# Tuning a minibinder against a STAS/SEC14 domain

A tryptophan sits on one of the target's helices, with leucines on one side of it and a glutamine and a lysine on the other. Its broad indole ring is the landmark of this binding site. The target is a STAS/SEC14 domain-containing protein from Gammaproteobacteria, possibly one domain of it, and the binder is an 80-residue helical miniprotein.

Target sequence: MQKRQTKAYQIQQIDQVLWVQVFGVSTLLGTEEYVRDFRTLVAPATAKPWAVVLDIRQWQPSPAQALELLKQNSVWAIANNLHHVELLLPTDELLTWQYLKATEVQKPAYLTRHIAEDEASARQFLQAAGYLKGAD

Starting binder: NEEELAKRLKRLVRIFESLEEEVEENGFLDEEKLRRWRLIAQAFVDMFYESDDEEDKEEIIKMLEILIEKLKRAIEKAQQ

Predicted starting complex, target first:
């Protein structure tokens, strides 16, 4: 209910933060399952502003149809009160470019994004911004 | 200029396929790494034909050229 882990991803909802780590959602079916789990786990938080930590440092390349689903999921998340993204990027510039370009969406003025150096710095920001209770 | 970009893309795809074939015949690259780069190349091609923006298409071509160079370097390293 608060956590889902597969060979391809791990998703955990804590306070107003959805923690996402993706290892390899490289098929359309696997991406559909990922999106379903993503939305199920964050649902309790969507009544108020929430943040996502998107850790794609180990992300595997995805086909275009799967990338389109990821783009549509970004649109859904924004429509459902996503206000902040902490993004952990792979070192491979081609994978980074593919992900960012394929999932590029128009962002409302209230949505902020930070490319985090590591998980600890992302957590520190989220605590200070009030998405995690430990910050209070 | 889209026609020229499409011709350039097709040439790059043929180059990639030739290198891919060489890798498979000789075992120059790890199977999982080759599979990942094949997926990247396919996604770049799909993104090219789905785009209506010439500048995006030029950027995609540059990314495919970088991927081809990475594959060439990997083959060269395997032959050392």
């Amino acid at each position: 209910m608060q956590k889902r882990q597969t060979k391809a991803y791990q998703i955990q909802q804590i306070d107003q933060v959805l923690w996402v780590q993706v290892f390899g959602v490289s098929t359309l079916l696997g991406t559909e399952e990922y999106v379903r789990d993503f939305r199920t786990l964050v649902a309790p938080a969507t009544a108020k502003p929430w943040a996502v930590v998107l850790d794609i440092r180990q992300w595997q390349p995805s086909p275009a149809q799967a990338l389109e689903l990821l783009k549509q999921n970004s649109v859904w998340a924004i429509a459902n009160n996503l206000h902040h993204v902490e993004l952990l990027l792979p070192t491979d510039e081609l994978l980074t470019w593919q992900y960012l370009k394929a999932t590029e969406v128009q962002k409302p003025a209230y949505l902020t994004r930070h490319i985090a150096e590591d998980e600890a710095s992302a957590r520190q920001f989220l605590q200070a911004a009030g998405y995690l209770k430990g910050a209070d | 200029n889209e026609e020229e970009l499409a011709k350039r893309l097709k040439r790059l795809v043929r180059i990639f396929e030739s290198l891919e074939e060489e890798v498979e015949e000789n075992g120059f690259l790890d199977e999982e790494k080759l599979r990942r780069w094949r997926l990247i190349a396919q996604a770049f091609v799909d993104m090219f034909y789905e785009s209506d923006d010439e500048e995006d298409k030029e950027e995609i071509i540059k990314m495919l050229e970088i991927l081809i160079e990475k594959l060439k370097r990997a083959i060269e390293k395997a032959q050392q």

None of these binders has been made or assayed, so every structure and binding effect is a prediction.

The starting binder meets the target with its second and third helices. From helix 2, R36, L39 and I40 rest against the target's loop residue P61, while F44 and M47 reach the target's W97. From helix 3, E59, I60 and M63 also surround W97, and M63, I66, L67 and K70 gather around the target's L94. Each candidate is built on the current lead, initially this design, and compared with it.

## Candidate 1: I66F and L67Q

This pair is predicted to diminish binding sharply. Both original side chains lie against the target's L94 on helix 3's side of the interface, and the variant cannot be placed reliably on the target. A bulky ring and a polar amide may both fit poorly beside that leucine, but their effects cannot be separated.

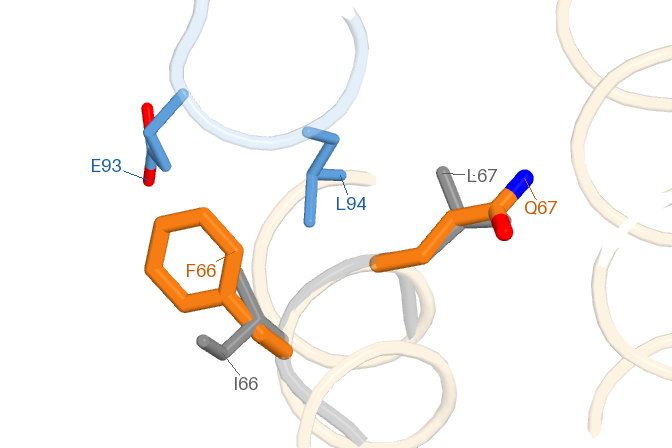
I66F and L67Q are overlaid on the earlier pose near target E93 and L94, with old side chains gray, new ones orange and target residues blue. These views use one predicted model apiece and draw its polar contacts as dashes; some don't hold up in repeat predictions, and the text doesn't count them.

## Candidate 2: F44L and M63V

The calculation strongly disfavors these substitutions. In the current lead, F44 and M63 each touch the target's L94 and W97, from different helices. No dependable bound structure emerges for the variant. Shrinking both residues plausibly leaves too little nonpolar surface to cover that patch.

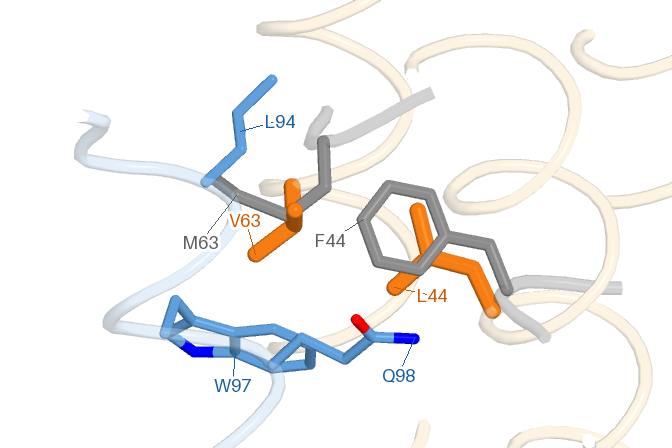
F44L and M63V are shown with target L94, W97 and Q98.

## Candidate 3: L39Y and K70Y

The two tyrosines bring a large predicted loss. L39 normally leans on the target's P61, while K70 touches its L94 and forms a salt bridge with its E93. Tyrosine adds bulk and cannot supply that positive charge, though the variant's placement is too uncertain to show what goes wrong. The starting design remains the current lead.

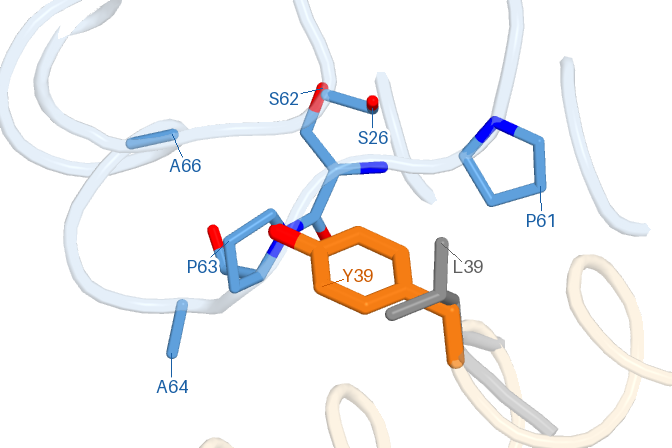
L39Y is overlaid on the earlier pose beside target P61, S62, P63 and A64.

## Candidate 4: E32Q and E59Q

This candidate is predicted to bind more tightly. Position 32, on helix 2, has no lasting contact with the target in either form. Q59 stays against the target's W97 but gives up the glutamate's hydrogen bond to that residue and its salt bridge with K101.

Elsewhere, the binder's R36 gains a salt bridge with the target's D92, I40 gains a backbone hydrogen bond to the target's Q98, and M47 leaves W97. Removing negative charge may suit a site bordered by acidic residues, or the binder may simply settle better. Both substitutions are carried forward.

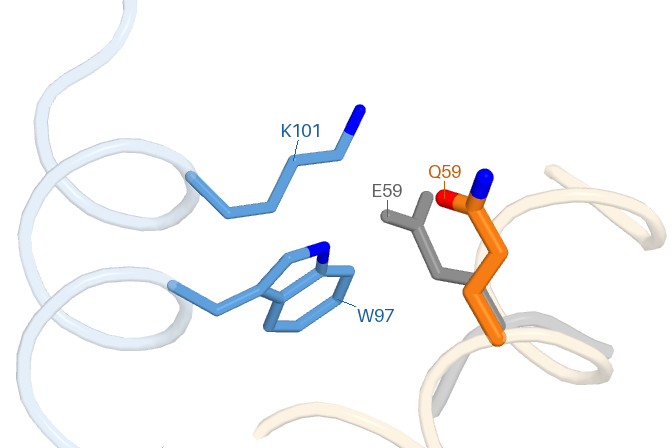
E59Q is shown with target W97 and K101.

## Candidate 5: A43I

Isoleucine at 43 comes out behind in the prediction. The alanine, in the middle of helix 2's binding face, touches the target's Q98. Isoleucine keeps that contact and adds the target's P61 and S62. More contact need not mean better fit: a branched side chain may crowd a spot where the helix lies close to the target.

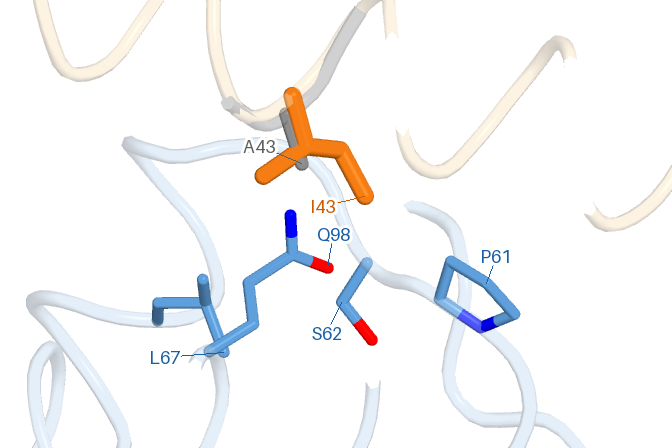
A43I is shown with target P61, S62, L67 and Q98.

## Candidate 6: E50K

Reversing this charge is predicted to boost binding. Near the end of helix 2, E50 only grazes the target's A64, and K50 makes similarly faint contact with the target's E68. Replacing an acid near that glutamate plausibly relieves repulsion. The binder's L39 also picks up the target's P63, M47 returns to W97, and R36 loses its bridge to D92. This becomes the current lead.

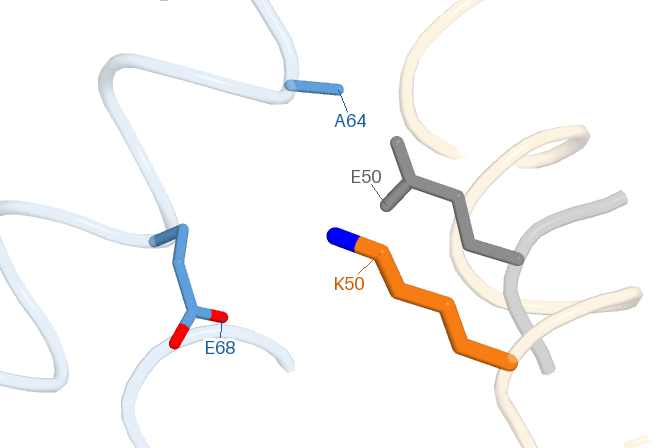
E50K is shown with target A64 and E68.

## Candidate 7: A43F and D46S

The result is a large predicted loss. Where A43 brushes the target's S62, L67 and Q98, phenylalanine presses against L67, W97, Q98, K101 and A102. S46 gives up the aspartate's contact with the target's A64.

The binder's F44 gains the target's L94 but leaves Q98, M47 leaves W97, and the backbone hydrogen bond from I40 to Q98 disappears. The new ring may be wedging helix 2 out of position, although the serine could contribute.

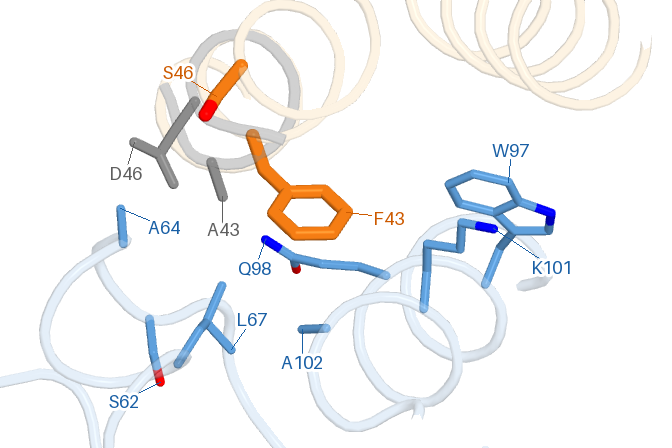
A43F and D46S are shown with target A64, L67, W97, Q98 and K101.

## Candidate 8: M47W

With tryptophan at 47, the binder is predicted to bind much more weakly. M47, on helix 2, touches the target's W97, Q98, K101 and A102, and tryptophan keeps these and adds L67. However, the binder's I40 loses both the target's L95 and the backbone hydrogen bond to Q98, while F44 trades Q98 for L94. A rigid double ring probably fits here only by displacing its neighbors.

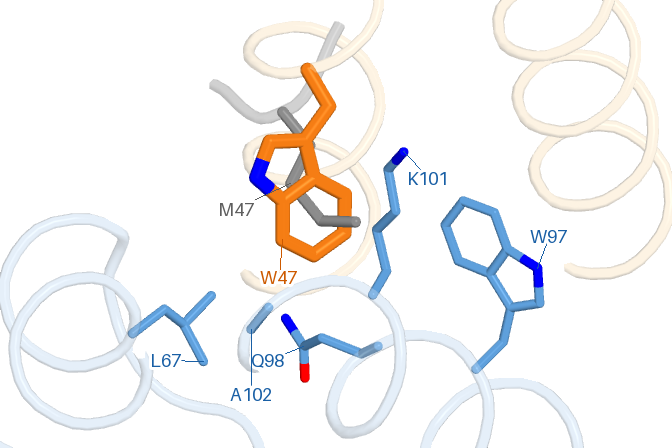
M47W is shown with target L67, W97, Q98, K101 and A102.

## Candidate 9: M47L and M63K

These substitutions come out ahead in the prediction. L47 has a smaller footprint than methionine, touching just the target's K101 and A102. On helix 3, K63 preserves the contacts with the target's L94 and W97 and adds a salt bridge with its E93.

Lysine suits such a boundary, since its hydrocarbon stem can cover nonpolar surface while its charged tip reaches an acid. That is a plausible source of the gain, but neither substitution is tested alone. Both join the current lead.

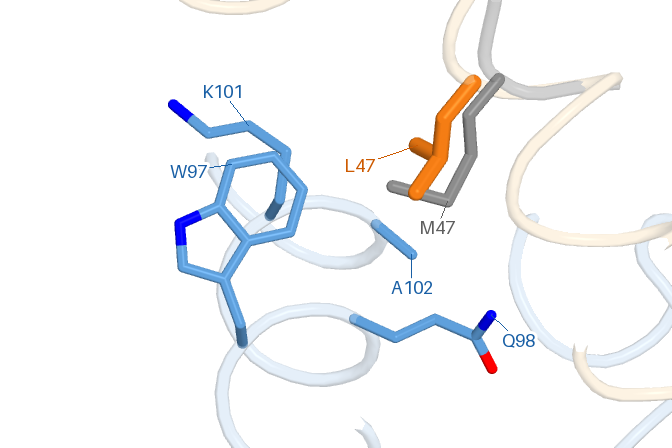
M47L is shown with target W97, Q98, K101 and A102.

## Candidate 10: D46W and L47F

This aromatic pair is heavily disfavored by the calculation. W46 touches the target's A64, as the aspartate does, while F47 extends leucine's reach to the target's W97 and Q98. Meanwhile the binder's A43 loses Q98, and D56 no longer rests against the target's K101. The pattern echoes M47W and suggests crowding, though either ring could be responsible.

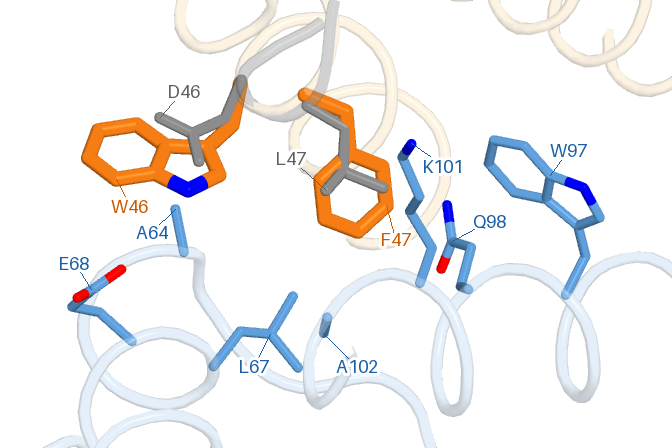
D46W and L47F are shown with target A64, W97, Q98, K101 and A102.

## Candidate 11: I40Q and A43I

Together these are predicted to diminish binding. Q40 keeps the target's P61 and the backbone hydrogen bond to Q98, and adds a further hydrogen bond to Q98, but lets go of L95. I43 adds the target's L67, and the binder's D56 loosens against K101. Since A43I already fares poorly alone in an earlier lead, the glutamine's own effect is unclear.

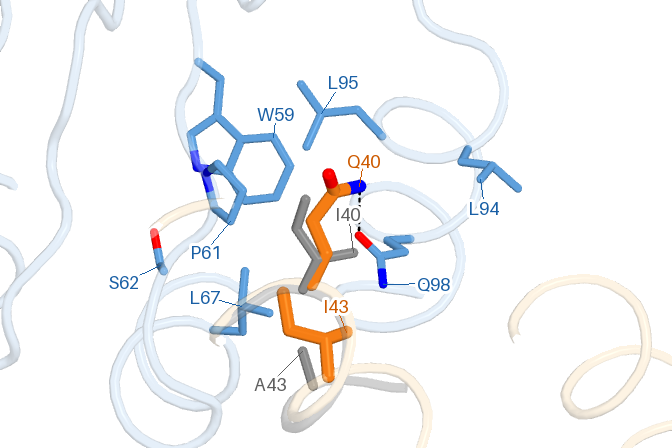
I40Q and A43I are shown with target P61, L67, L95 and Q98.

## Candidate 12: A43I

On its own in the current lead, this substitution gives a predicted loss. Isoleucine reaches beyond the target's Q98 to P63, A64 and L67. Further along helix 2, D46 loses the target's A64, and K50 loses the salt bridge it makes with the target's E68 in the current lead. The extra bulk seems to nudge this end of the helix away.

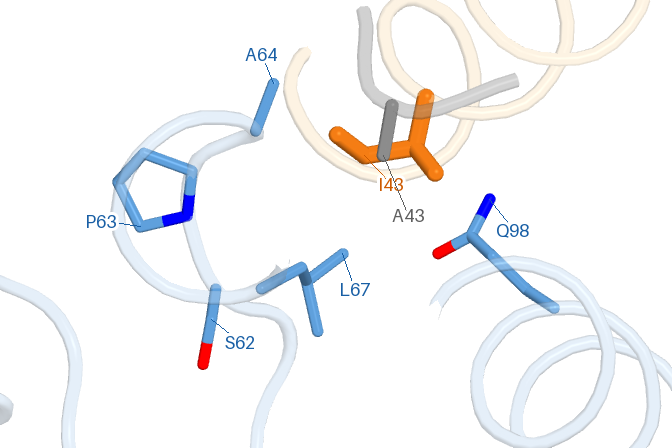
A43I is shown with target P63, A64, L67 and Q98.

## Candidate 13: F44I and D56E

This candidate falls far behind in the prediction. F44 lies against the target's L94, W97 and Q98, whereas isoleucine only skims the last two. On helix 3, E56 retains the salt bridge with the target's K101 and avoids the aspartate's close approach to its E104.

The binder's L47 gains W97, but Q59 loses it, and I66 and K70 both leave L94. Losing the central phenyl ring is the likelier cause, although it is not isolated.

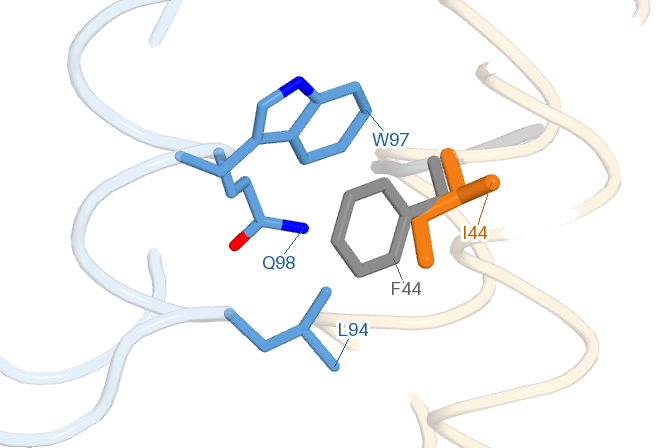
F44I is shown with target L94, W97 and Q98.

## Candidate 14: D46A and K50A

The two alanines leave predicted binding essentially unchanged. A46 barely reaches the target's A64, and A50 gives up the salt bridge with E68, while the binder's R35 gains a hydrogen bond to the backbone of the target's S26. That salt bridge thus appears dispensable, unless other changes offset its loss. Perhaps E50K helps mostly by removing an acid. The current lead stays.

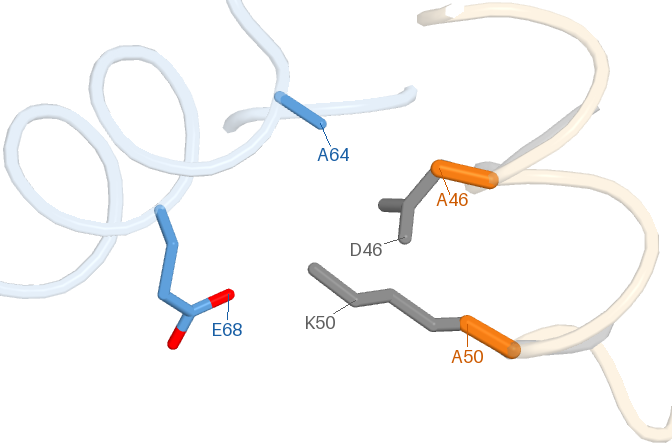
D46A and K50A are shown with target A64 and E68.

## Candidate 15: A43I and D52N

The calculation disfavors this combination. Position 52, in a binder loop, stays clear of the target with either residue. I43 again spreads onto the target's P63, A64 and L67, the binder's L39 gains the target's S62, and the bridge from K50 to E68 breaks. Neutralizing the loop aspartate evidently does not make up for the isoleucine.

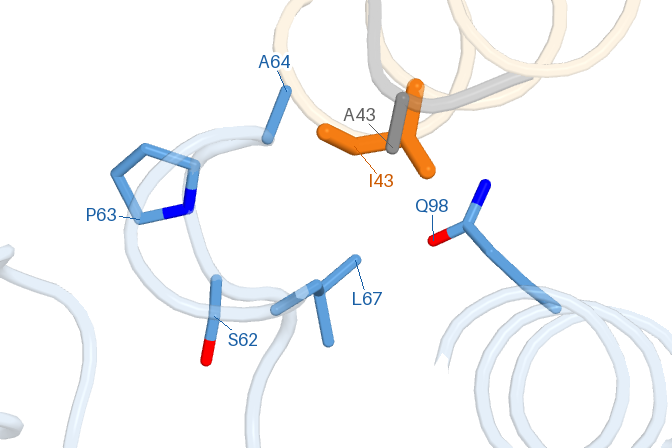
A43I is shown with target S62, P63, A64, L67 and Q98.

## Candidate 16: Q42E and A43I

This variant is predicted to bind more weakly. Neither glutamine nor glutamate at 42, on helix 2, engages the target. I43 adds the same contacts with the target's P63, A64 and L67, and K50 again parts from E68. The recurring loss points to limited room at position 43.

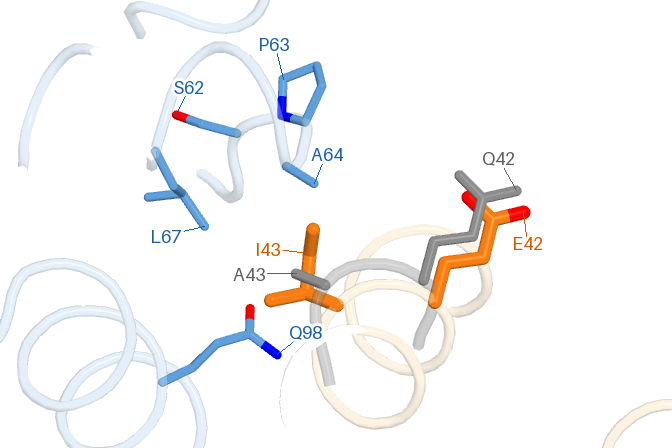
Q42E and A43I are shown with target P63, A64, L67 and Q98.

## What this target wants from a binder

The best design overall is candidate 9, carrying E32Q, M47L, E50K, E59Q and M63K. It comes out far ahead of the start in the prediction, with a confidently modelled interface.

Final binder: NEEELAKRLKRLVRIFESLEEEVEENGFLDEQKLRRWRLIAQAFVDLFYKSDDEEDKEQIIKKLEILIEKLKRAIEKAQQ

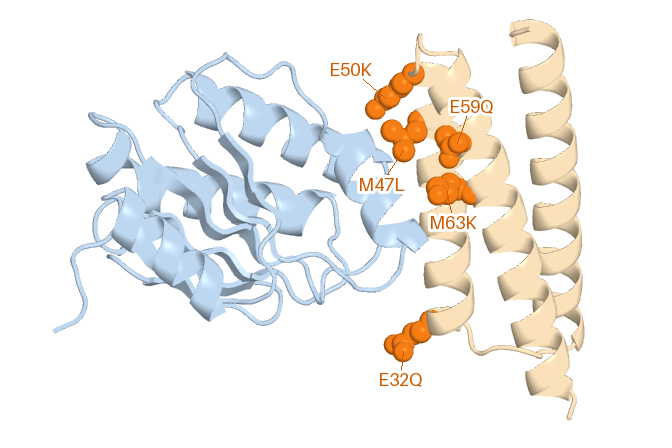
The final complex shows the target in pale blue and the binder in pale orange, with side chains that differ from the start as orange spheres.

The predictions favor close nonpolar cover of the target's L94 and W97. The binder's F44 spans both, with I60 beside W97 and I66 and L67 beside L94. Both candidates that replace F44 fare much worse in the calculation, though each carries another substitution. The binder's L39 and I40 cover the target's P61, and I40 also supplies a backbone hydrogen bond to Q98.

Along helix 2, the predictions favor small alanine at 43 and a nonaromatic hydrophobic residue, leucine or methionine, at 47. Isoleucine or phenylalanine at 43 and rings at 47 are best avoided, despite the extra contacts they make.

Around the edge, the favored design has lysine at 63 reaching the target's E93, keeps D56 paired with the target's K101, and replaces the glutamates at 32, 50 and 59. At 50, avoiding an acid may matter more than forming a salt bridge.